# An antibody Fv against a carrier domain

An aspartate near the end of a helix was the landmark of this site, a negative charge with a phenylalanine close by and an acidic loop just beyond. It belonged to our target, a carrier domain-containing protein from Hyphomicrobiales. Nothing here was tested at the bench: every structure and every effect on binding came from computation.

Here was the target: MPEVLPGDELVAFLVRRIAALTKQDEASIGLETSLVDAGLQSIDAVLLCGEVEDAFQVELDPALIFDHETLGSFAAAVKGLMAA

And here was the starting antibody: VH: EVQLQESGPSLVKPSQTLSLTCSVTGDSITKYFLSWIRKFPGNKLEYMGYIKRSGRTNYHPSLKSRISITRDTSKNQHYLQLSSVTTEDTATYYCANKQYMYWGEGTLVTVSA VL: DIVLTQSPATLSVTPGDSVSLSCRASQSVGSLLHWYQQKSHESPRLLIKYASTRVSGIPSRFSGSGSGTDFTLSINSVETEDFGMYFCQQSESRPLTFGGGTKLEIK

The predicted pose of the binder on its target:
Amino acid sequence: MPEVLPGDELVAFLVRRIAALTKQDEASIGLETSLVDAGLQSIDAVLLCGEVEDAFQVELDPALIFDHETLGSFAAAVKGLMAA
Amino acid sequence: EVQLQESGPSLVKPSQTLSLTCSVTGDSITKYFLSWIRKFPGNKLEYMGYIKRSGRTNYHPSLKSRISITRDTSKNQHYLQLSSVTTEDTATYYCANKQYMYWGEGTLVTVSA
Amino acid sequence: DIVLTQSPATLSVTPGDSVSLSCRASQSVGSLLHWYQQKSHESPRLLIKYASTRVSGIPSRFSGSGSGTDFTLSINSVETEDFGMYFCQQSESRPLTFGGGTKLEIK
Repeated sequence: MPEVLPGDELVAFLVRRIAALTKQDEASIGLETSLVDAGLQSIDAVLLCGEVEDAFQVELDPALIFDHETLGSFAAAVKGLMAA
Repeated sequence: EVQLQESGPSLVKPSQTLSLTCSVTGDSITKYFLSWIRKFPGNKLEYMGYIKRSGRTNYHPSLKSRISITRDTSKNQHYLQLSSVTTEDTATYYCANKQYMYWGEGTLVTVSA
Repeated sequence: DIVLTQSPATLSVTPGDSVSLSCRASQSVGSLLHWYQQKSHESPRLLIKYASTRVSGIPSRFSGSGSGTDFTLSINSVETEDFGMYFCQQSESRPLTFGGGTKLEIK
């Protein structure tokens, strides 16, 4: 269940927010979770990206979230944008 | 090296609009969120709002009716306007970017009759 | 709004002492808690992000710990350049908020 390592604050945040948006248990969300299969709709993607932008001061195109098959791949892309 | 510098009047009368400029050198303002933060007498910090890379803004709810953050990408500047000021708006105003790693030097604005 | 309460308000120490500064959140912020230093006549400087990640270039004597509601900034063997204000800030929930600060001053 602890798919989130210490110091991986973005992944932990995404798990919390995706679970809330899709009305799932956080324990069912992990790095291999398919964002489309989890039921994340287009409106949810816009909301999630806005929350990430506020929390991490990174600007996201909502379409980016659907360019990635998994939460882990999306999180890695976001981390890359944060480092730039 | 990214550098930020605030400029504008140091004294503003109550009911007027406070207008400040943040001039940025060393990188384009279109690459970062650009934020305004203020520090009140007594060392209290308040996050006022930001302008995204796209030009869209997000404001602190308590300031939403009075605040405007804008930018001019050709001058590499962004701006703060705060209308209907009172003495409670006396503070040092900072601009900041890139997850608050780069802050301007700050400019003290006093609101007094 | 999430209220961050910092204690003590003032901490007077001699260089070489080790100190801990506290930040308590009114509700959980996970690990999205950050620490800033502000010296006299300077702008704030980010020290620690995400509770415990030291920003590049920050001396190793600074460390952060905690999660949820209780957070600590530790300075091991305070140096004269460390005196000033220290603020915590949370990014879990809008609006983003700062703590009231702790002044670290020479005894």

I'll mark the antibody's heavy and light chains H: and L:, numbering each sequentially, and leave target residues without a prefix. Our aspartate, Asp54, met H:Tyr50 and L:Arg94. The heavy chain also covered Glu53 and the loop from Gln57 to Glu59, while the light chain lay over Phe13 and Phe56. A script chose the mutations, and each trial was built on the running best and compared with it.

## Asp54 and the neighbouring arginines

According to the prediction, the H:Y50S + L:L32H + L:R94Y variant bound worse than the starting design. H:Tyr50 had hydrogen-bonded to Asp54, L:Arg94 had formed a salt bridge with it, and L:Leu32 had rested against Glu9, Phe13 and Phe56. The variant could not be placed reliably. Losing both Asp54 partners while making a hydrophobic contact more polar was plausibly too much, but I couldn't divide the blame.

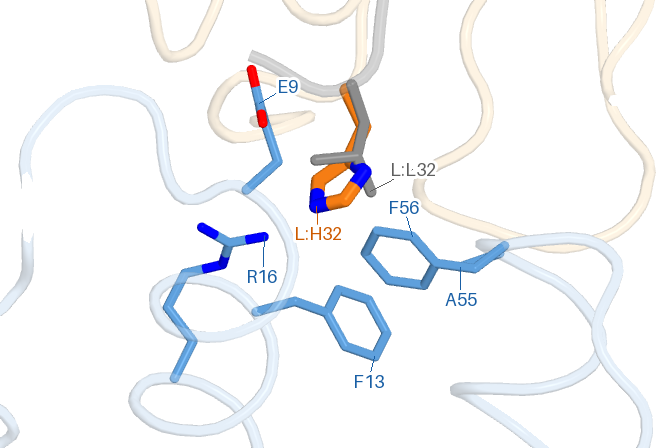
L:L32H near Glu9, Phe13 and Phe56, with the old side chain gray, the new one orange and target residues blue. Here and below, any dashes link polar atoms that lie close in one sampled model; only those that persist from model to model count as bonds in the text.

Now, when it came to H:N58R, predicted binding got better. In CDR-H2, the asparagine had only grazed Asp54, whereas the longer, positive arginine made a salt bridge, which probably explained the gain. Elsewhere, L:Glu92 picked up Arg17 and L:Leu32 lost Glu9. This became the running best.

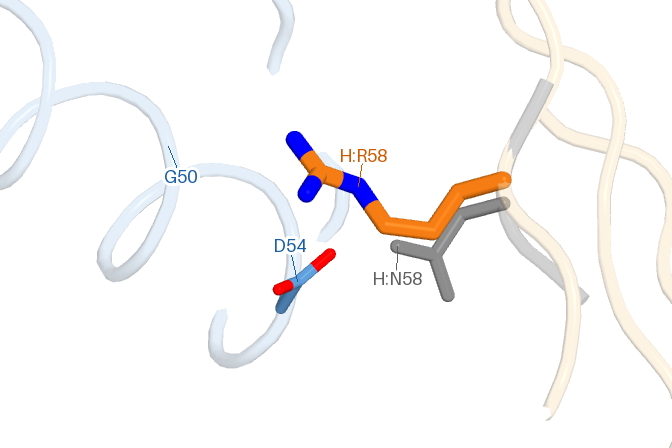
H:N58R beside Gly50 and Asp54.

The interaction made by the L:E92N variant was predicted to lose strength against the running best. This CDR-L3 glutamate had lain against Phe13 and paired with Arg16 and Arg17. A shorter, neutral asparagine could not supply that charge, though with no trustworthy pose the explanation remained an inference.

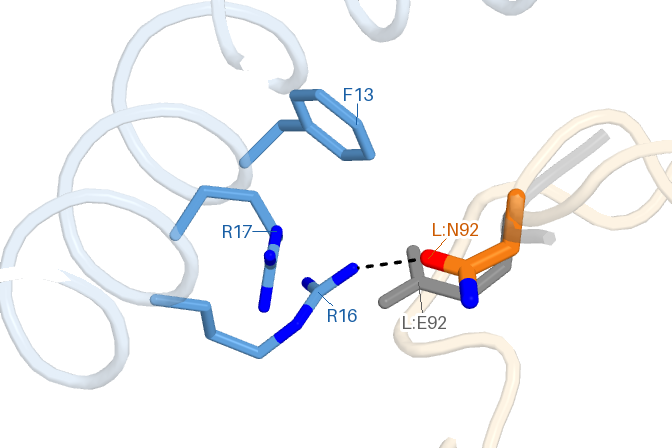
L:E92N with Phe13, Arg16 and Arg17.

We checked H:S35Y + H:R58S + L:G30A in silico, and it looked like a wash. H:Ser58 gave up the Asp54 salt bridge. H:Tyr35 settled against Gln57, which the serine had only brushed, while H:Tyr100 lost that contact. L:Ala30, like the glycine, hardly reached Arg16. Gains and losses may have cancelled, and the running best stayed.

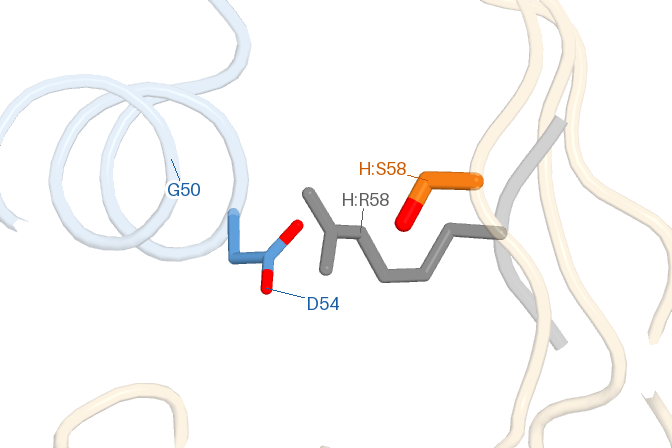
H:R58S near Gly50 and Asp54.

## The N-terminal stretch and the acidic edge

In the event of L:V55M + L:S91T + L:L96Q, affinity was expected to increase greatly. In CDR-L2, the valine had made no lasting contact, but the longer, flexible methionine reached Glu3 and Val4. L:Thr91 sat on Ala55 as the serine had, and L:Gln96 skimmed Asp54 and Gln57. H:Met101 also gained Glu3, and H:Tyr50 packed against Asp54. Covering the target's N-terminal stretch was an appealing explanation, but no mutation was tested alone. All three were carried forward.

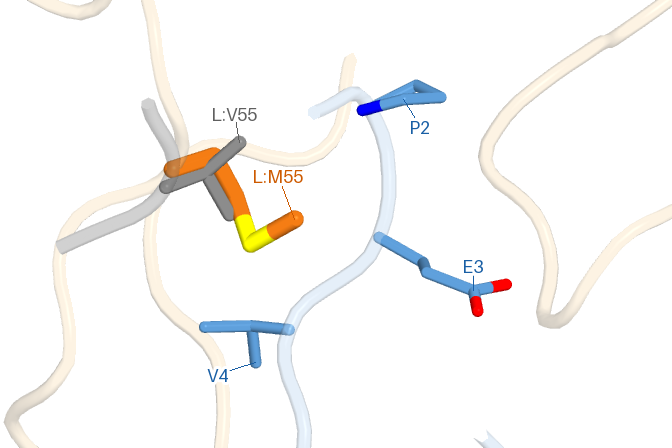
L:V55M beside Pro2, Glu3 and Val4.

According to the prediction, the H:Y50N + H:S54V + L:T53K variant bound far worse than the running best. H:Asn50 no longer reached Asp54. H:Val54 kept the backbone hydrogen bond to Glu59 but lacked the serine's hydroxyl for a side-chain bond. L:Lys53 traded packing on Val4 for a salt bridge with Glu9. H:Arg56 replaced H:Lys52 as the partner of Glu53, but the new charge pairs apparently did not cover the losses.

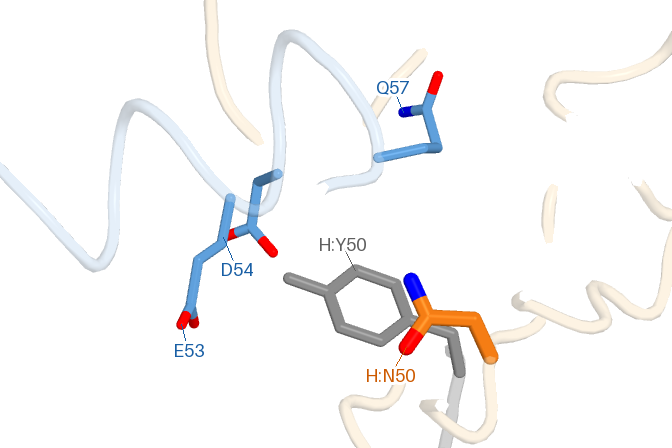
H:Y50N with Glu53, Asp54 and Gln57.

## Around Gln57

Now, when it came to H:F33H, modelled binding got much worse. The CDR-H1 phenylalanine had spread across Glu53, Gln57, Val58 and Glu59. Histidine kept the loop contacts but lost Glu53. Even among these polar residues, a broad nonpolar ring seemed the better fit, perhaps because it covered their carbon-rich parts.

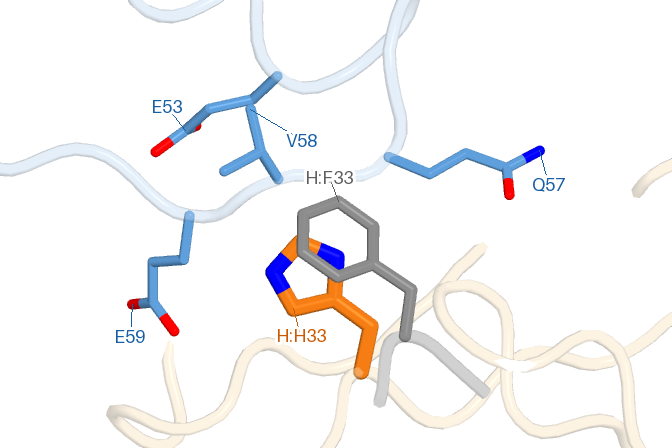
H:F33H against Glu53, Gln57, Val58 and Glu59.

The interaction made by the H:Y100I variant lost a great deal of predicted strength. The CDR-H3 tyrosine had leaned on Gln57, while the shorter, branched isoleucine held no stable contact. H:Lys98 moved onto Gln57, but H:Phe33 lost Glu53, H:Tyr50 lost its packing on Asp54, and H:Met101 lost Glu3. That suggested the ring helped seat its neighbours too.

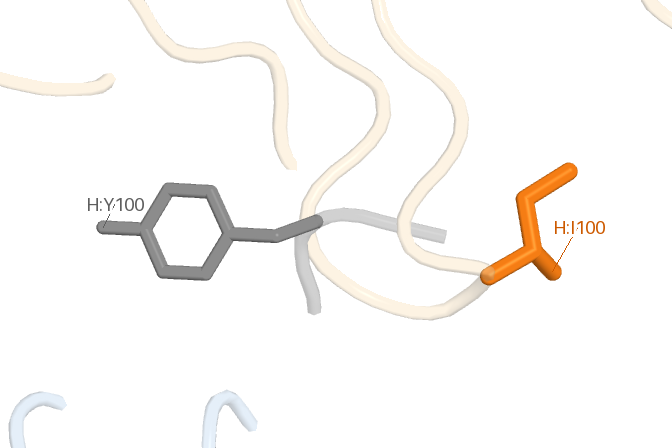
H:Y100I, with the old binder laid onto the new pose and no target residue close enough to draw.

We checked H:F33L + H:K52N + L:Y50I in silico, and it looked like a major downgrade. H:Leu33 kept Glu53 and Gln57 but let go of Val58 and Glu59. H:Asn52 reduced the Glu53 salt bridge to a hydrogen bond. L:Ile50 held Glu9 and Phe56 but missed Val4 and Pro6, which the tyrosine had covered. Both ring replacements shrank the footprint, and a new bridge from H:Arg53 to Glu59 did not rescue the combination.

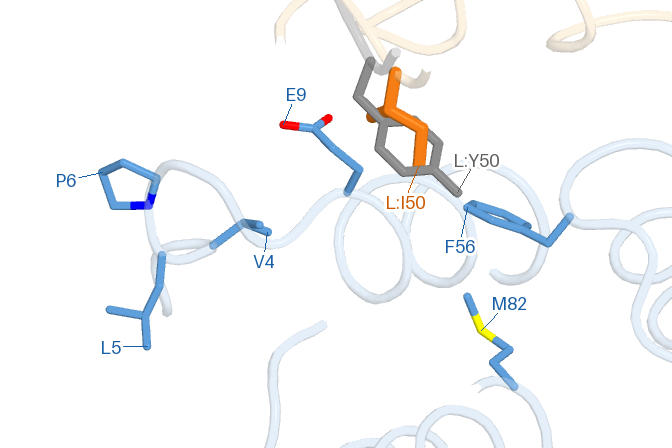
L:Y50I among Val4, Pro6, Glu9 and Phe56.

## The basic patch and the loop opposite

In the event of L:E92Q, affinity was expected to drop sharply. Glutamine, nearly the same shape as glutamate, still touched Phe13 and hydrogen-bonded to Arg16. However, the salt bridges to Arg16 and Arg17 disappeared, along with the backbone bond to Arg17. Together with the asparagine result, this pointed to the negative charge itself.

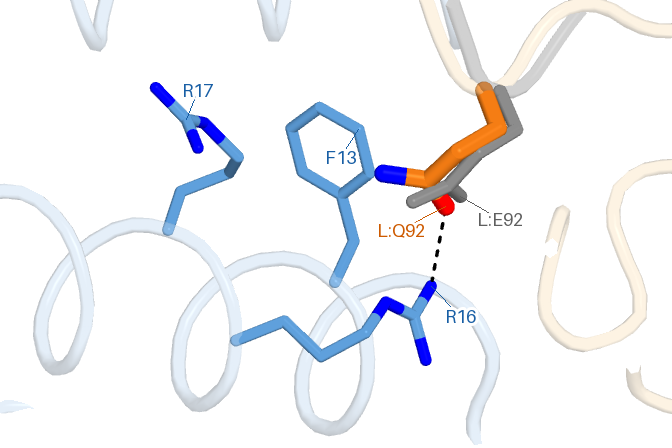
L:E92Q facing Phe13, Arg16 and Arg17.

According to the prediction, the H:F33D variant bound far worse than the running best, and no dependable pose emerged. Aspartate removed the ring that had covered Glu53 and the loop. It would also have put a negative charge near Glu53 and Glu59, so repulsion probably added to the lost packing.

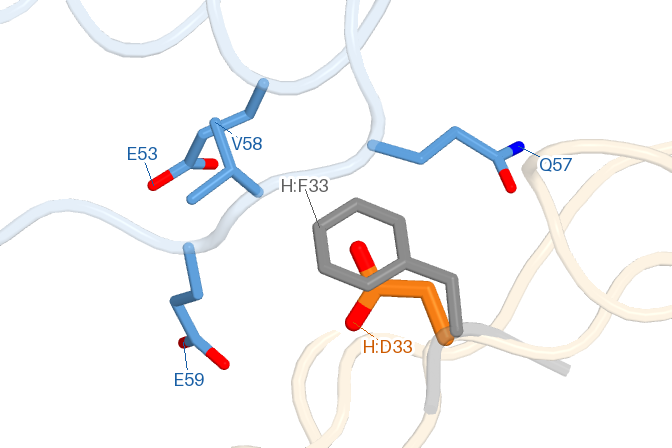
H:F33D laid onto the earlier design's pose, near Glu53, Gln57, Val58 and Glu59.

Now, when it came to H:S35P, computed binding stayed about where it was. The serine had scarcely met Gln57 and the proline made no persistent contact, while H:Gln99 gained a hydrogen bond to Glu3. There seemed little to lose here, and we kept the serine.

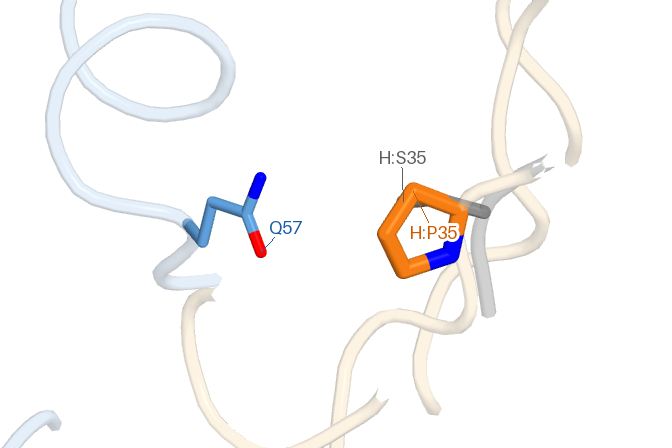
H:S35P near Gln57.

## The helix end and the heavy-chain loops

The interaction made by the H:S54G + L:S93Y + L:Q96Y variant was predicted to weaken. Both tyrosines turned glancing contacts into closer ones: L:Tyr93 packed against Arg17, and L:Tyr96 packed against Asp54 and Ala55 and hydrogen-bonded to their backbones. H:Arg56 also bridged to Glu59. But H:Gly54 lost the side-chain bond to Glu59, and H:Phe33 slipped off Glu53. Those losses may have mattered more, though the contacts alone didn't settle it.

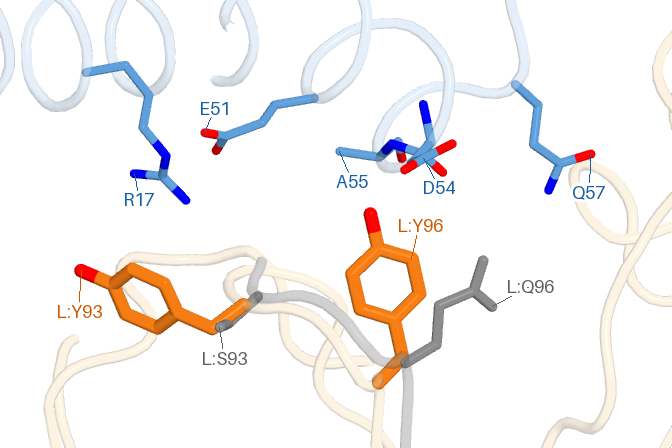
L:Q96Y + L:S93Y with Arg17, Asp54, Ala55 and Gln57.

We checked H:R58K + H:Q99S + L:K49I in silico, and it looked like a steep downgrade. H:Gln99 had hydrogen-bonded to the Phe56 backbone and, through its own backbone, to Gln57; serine kept neither bond. The framework residue L:Lys49 had rested on Val4, which isoleucine failed to hold, and L:Tyr50 lost Val4 too. H:Arg58 had been only loosely engaged in this running best, as was the lysine, so I suspected the other two mutations.

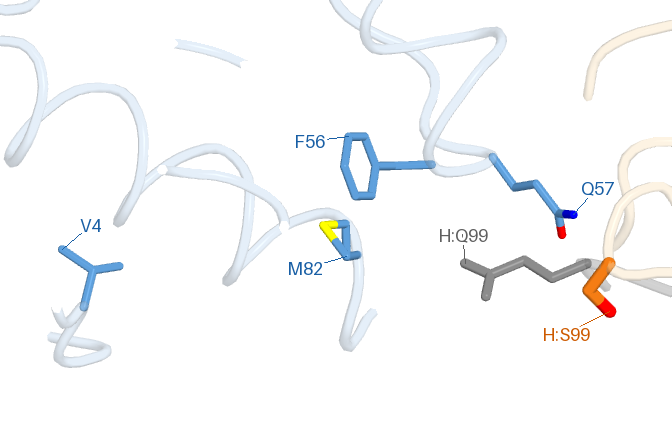
H:Q99S with Val4, Phe56 and Gln57.

In the event of H:R53P, affinity was expected to increase. That might surprise you beside an acidic residue, but in the running best the arginine had held Glu59 only through a backbone hydrogen bond. Proline packed against Glu59 instead, and H:Arg58 gained a salt bridge to Glu53 and a hydrogen bond to the Gly50 backbone. Proline may have stiffened CDR-H2 in a useful shape. This became the running best.

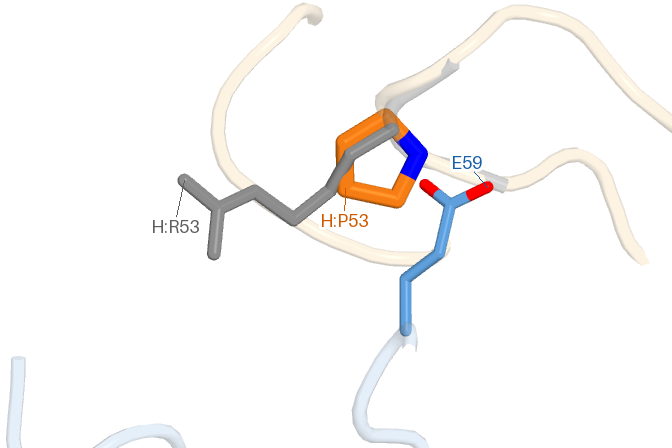
H:R53P beside Glu59.

According to the prediction, the H:F33R variant bound worse than the running best. Arginine formed salt bridges with Asp54 and Glu59 but gave up the ring's packing on Glu53, Gln57 and Val58. H:Ser35 lost a hydrogen bond to Gln57, and H:Ser54 lost its bonds to Glu59. Complementary charge apparently could not replace the ring's fit.

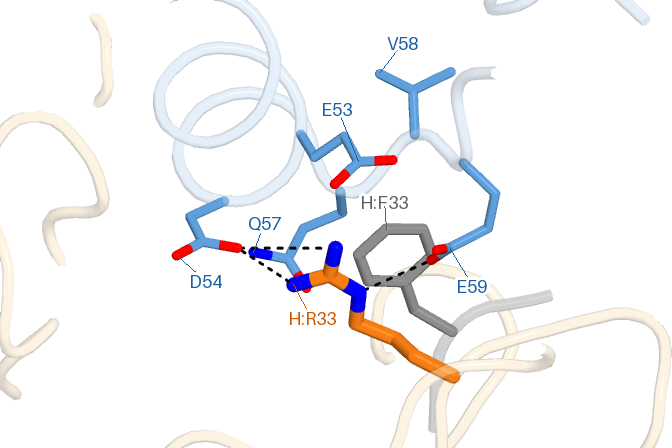
H:F33R among Glu53, Asp54, Gln57, Val58 and Glu59.

## What the site asked for

The overall best carried H:R53P + H:N58R + L:V55M + L:S91T + L:L96Q. It had a confidently modelled interface and was predicted to bind far better than the start.

Here was its sequence: VH: EVQLQESGPSLVKPSQTLSLTCSVTGDSITKYFLSWIRKFPGNKLEYMGYIKPSGRTRYHPSLKSRISITRDTSKNQHYLQLSSVTTEDTATYYCANKQYMYWGEGTLVTVSA VL: DIVLTQSPATLSVTPGDSVSLSCRASQSVGSLLHWYQQKSHESPRLLIKYASTRMSGIPSRFSGSGSGTDFTLSINSVETEDFGMYFCQQTESRPQTFGGGTKLEIK

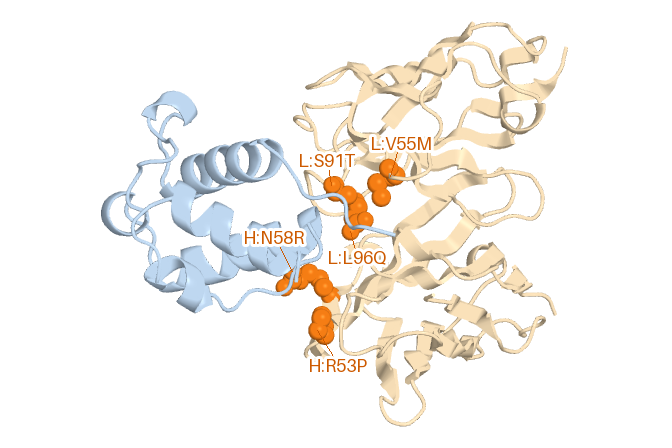
The final complex, with the target pale blue, the binder pale orange and side chains that differ from the start as orange spheres.

So what did the predictions favor? The clearest evidence, from single mutations, was for H:Phe33 across Glu53 and the adjoining loop, aromatic H:Tyr100 on Gln57, and negative L:Glu92 facing Arg16 and Arg17. They also favored proline at H:53 and arginine at H:58 beside Glu53 and Asp54, although one combination lost that arginine at no net cost.

Other preferences rested on grouped mutations and were less certain. The acidic edge suited positive H:Lys52 and L:Arg94, along with the hydroxyls of H:Tyr50 and H:Ser54, while H:Gln99 supplied a bond to the Phe56 backbone. The nonpolar surface from Val4 to Phe13 and Phe56 suited cover from L:Leu32, L:Tyr50, L:Met55 and the long side chain of L:Lys49.

The predictions argued against shrinking the contacting rings, neutralizing L:Glu92, or putting a polar or charged side chain at H:33. Around these acidic residues, a new salt bridge looked worthwhile when it left the existing packing largely in place.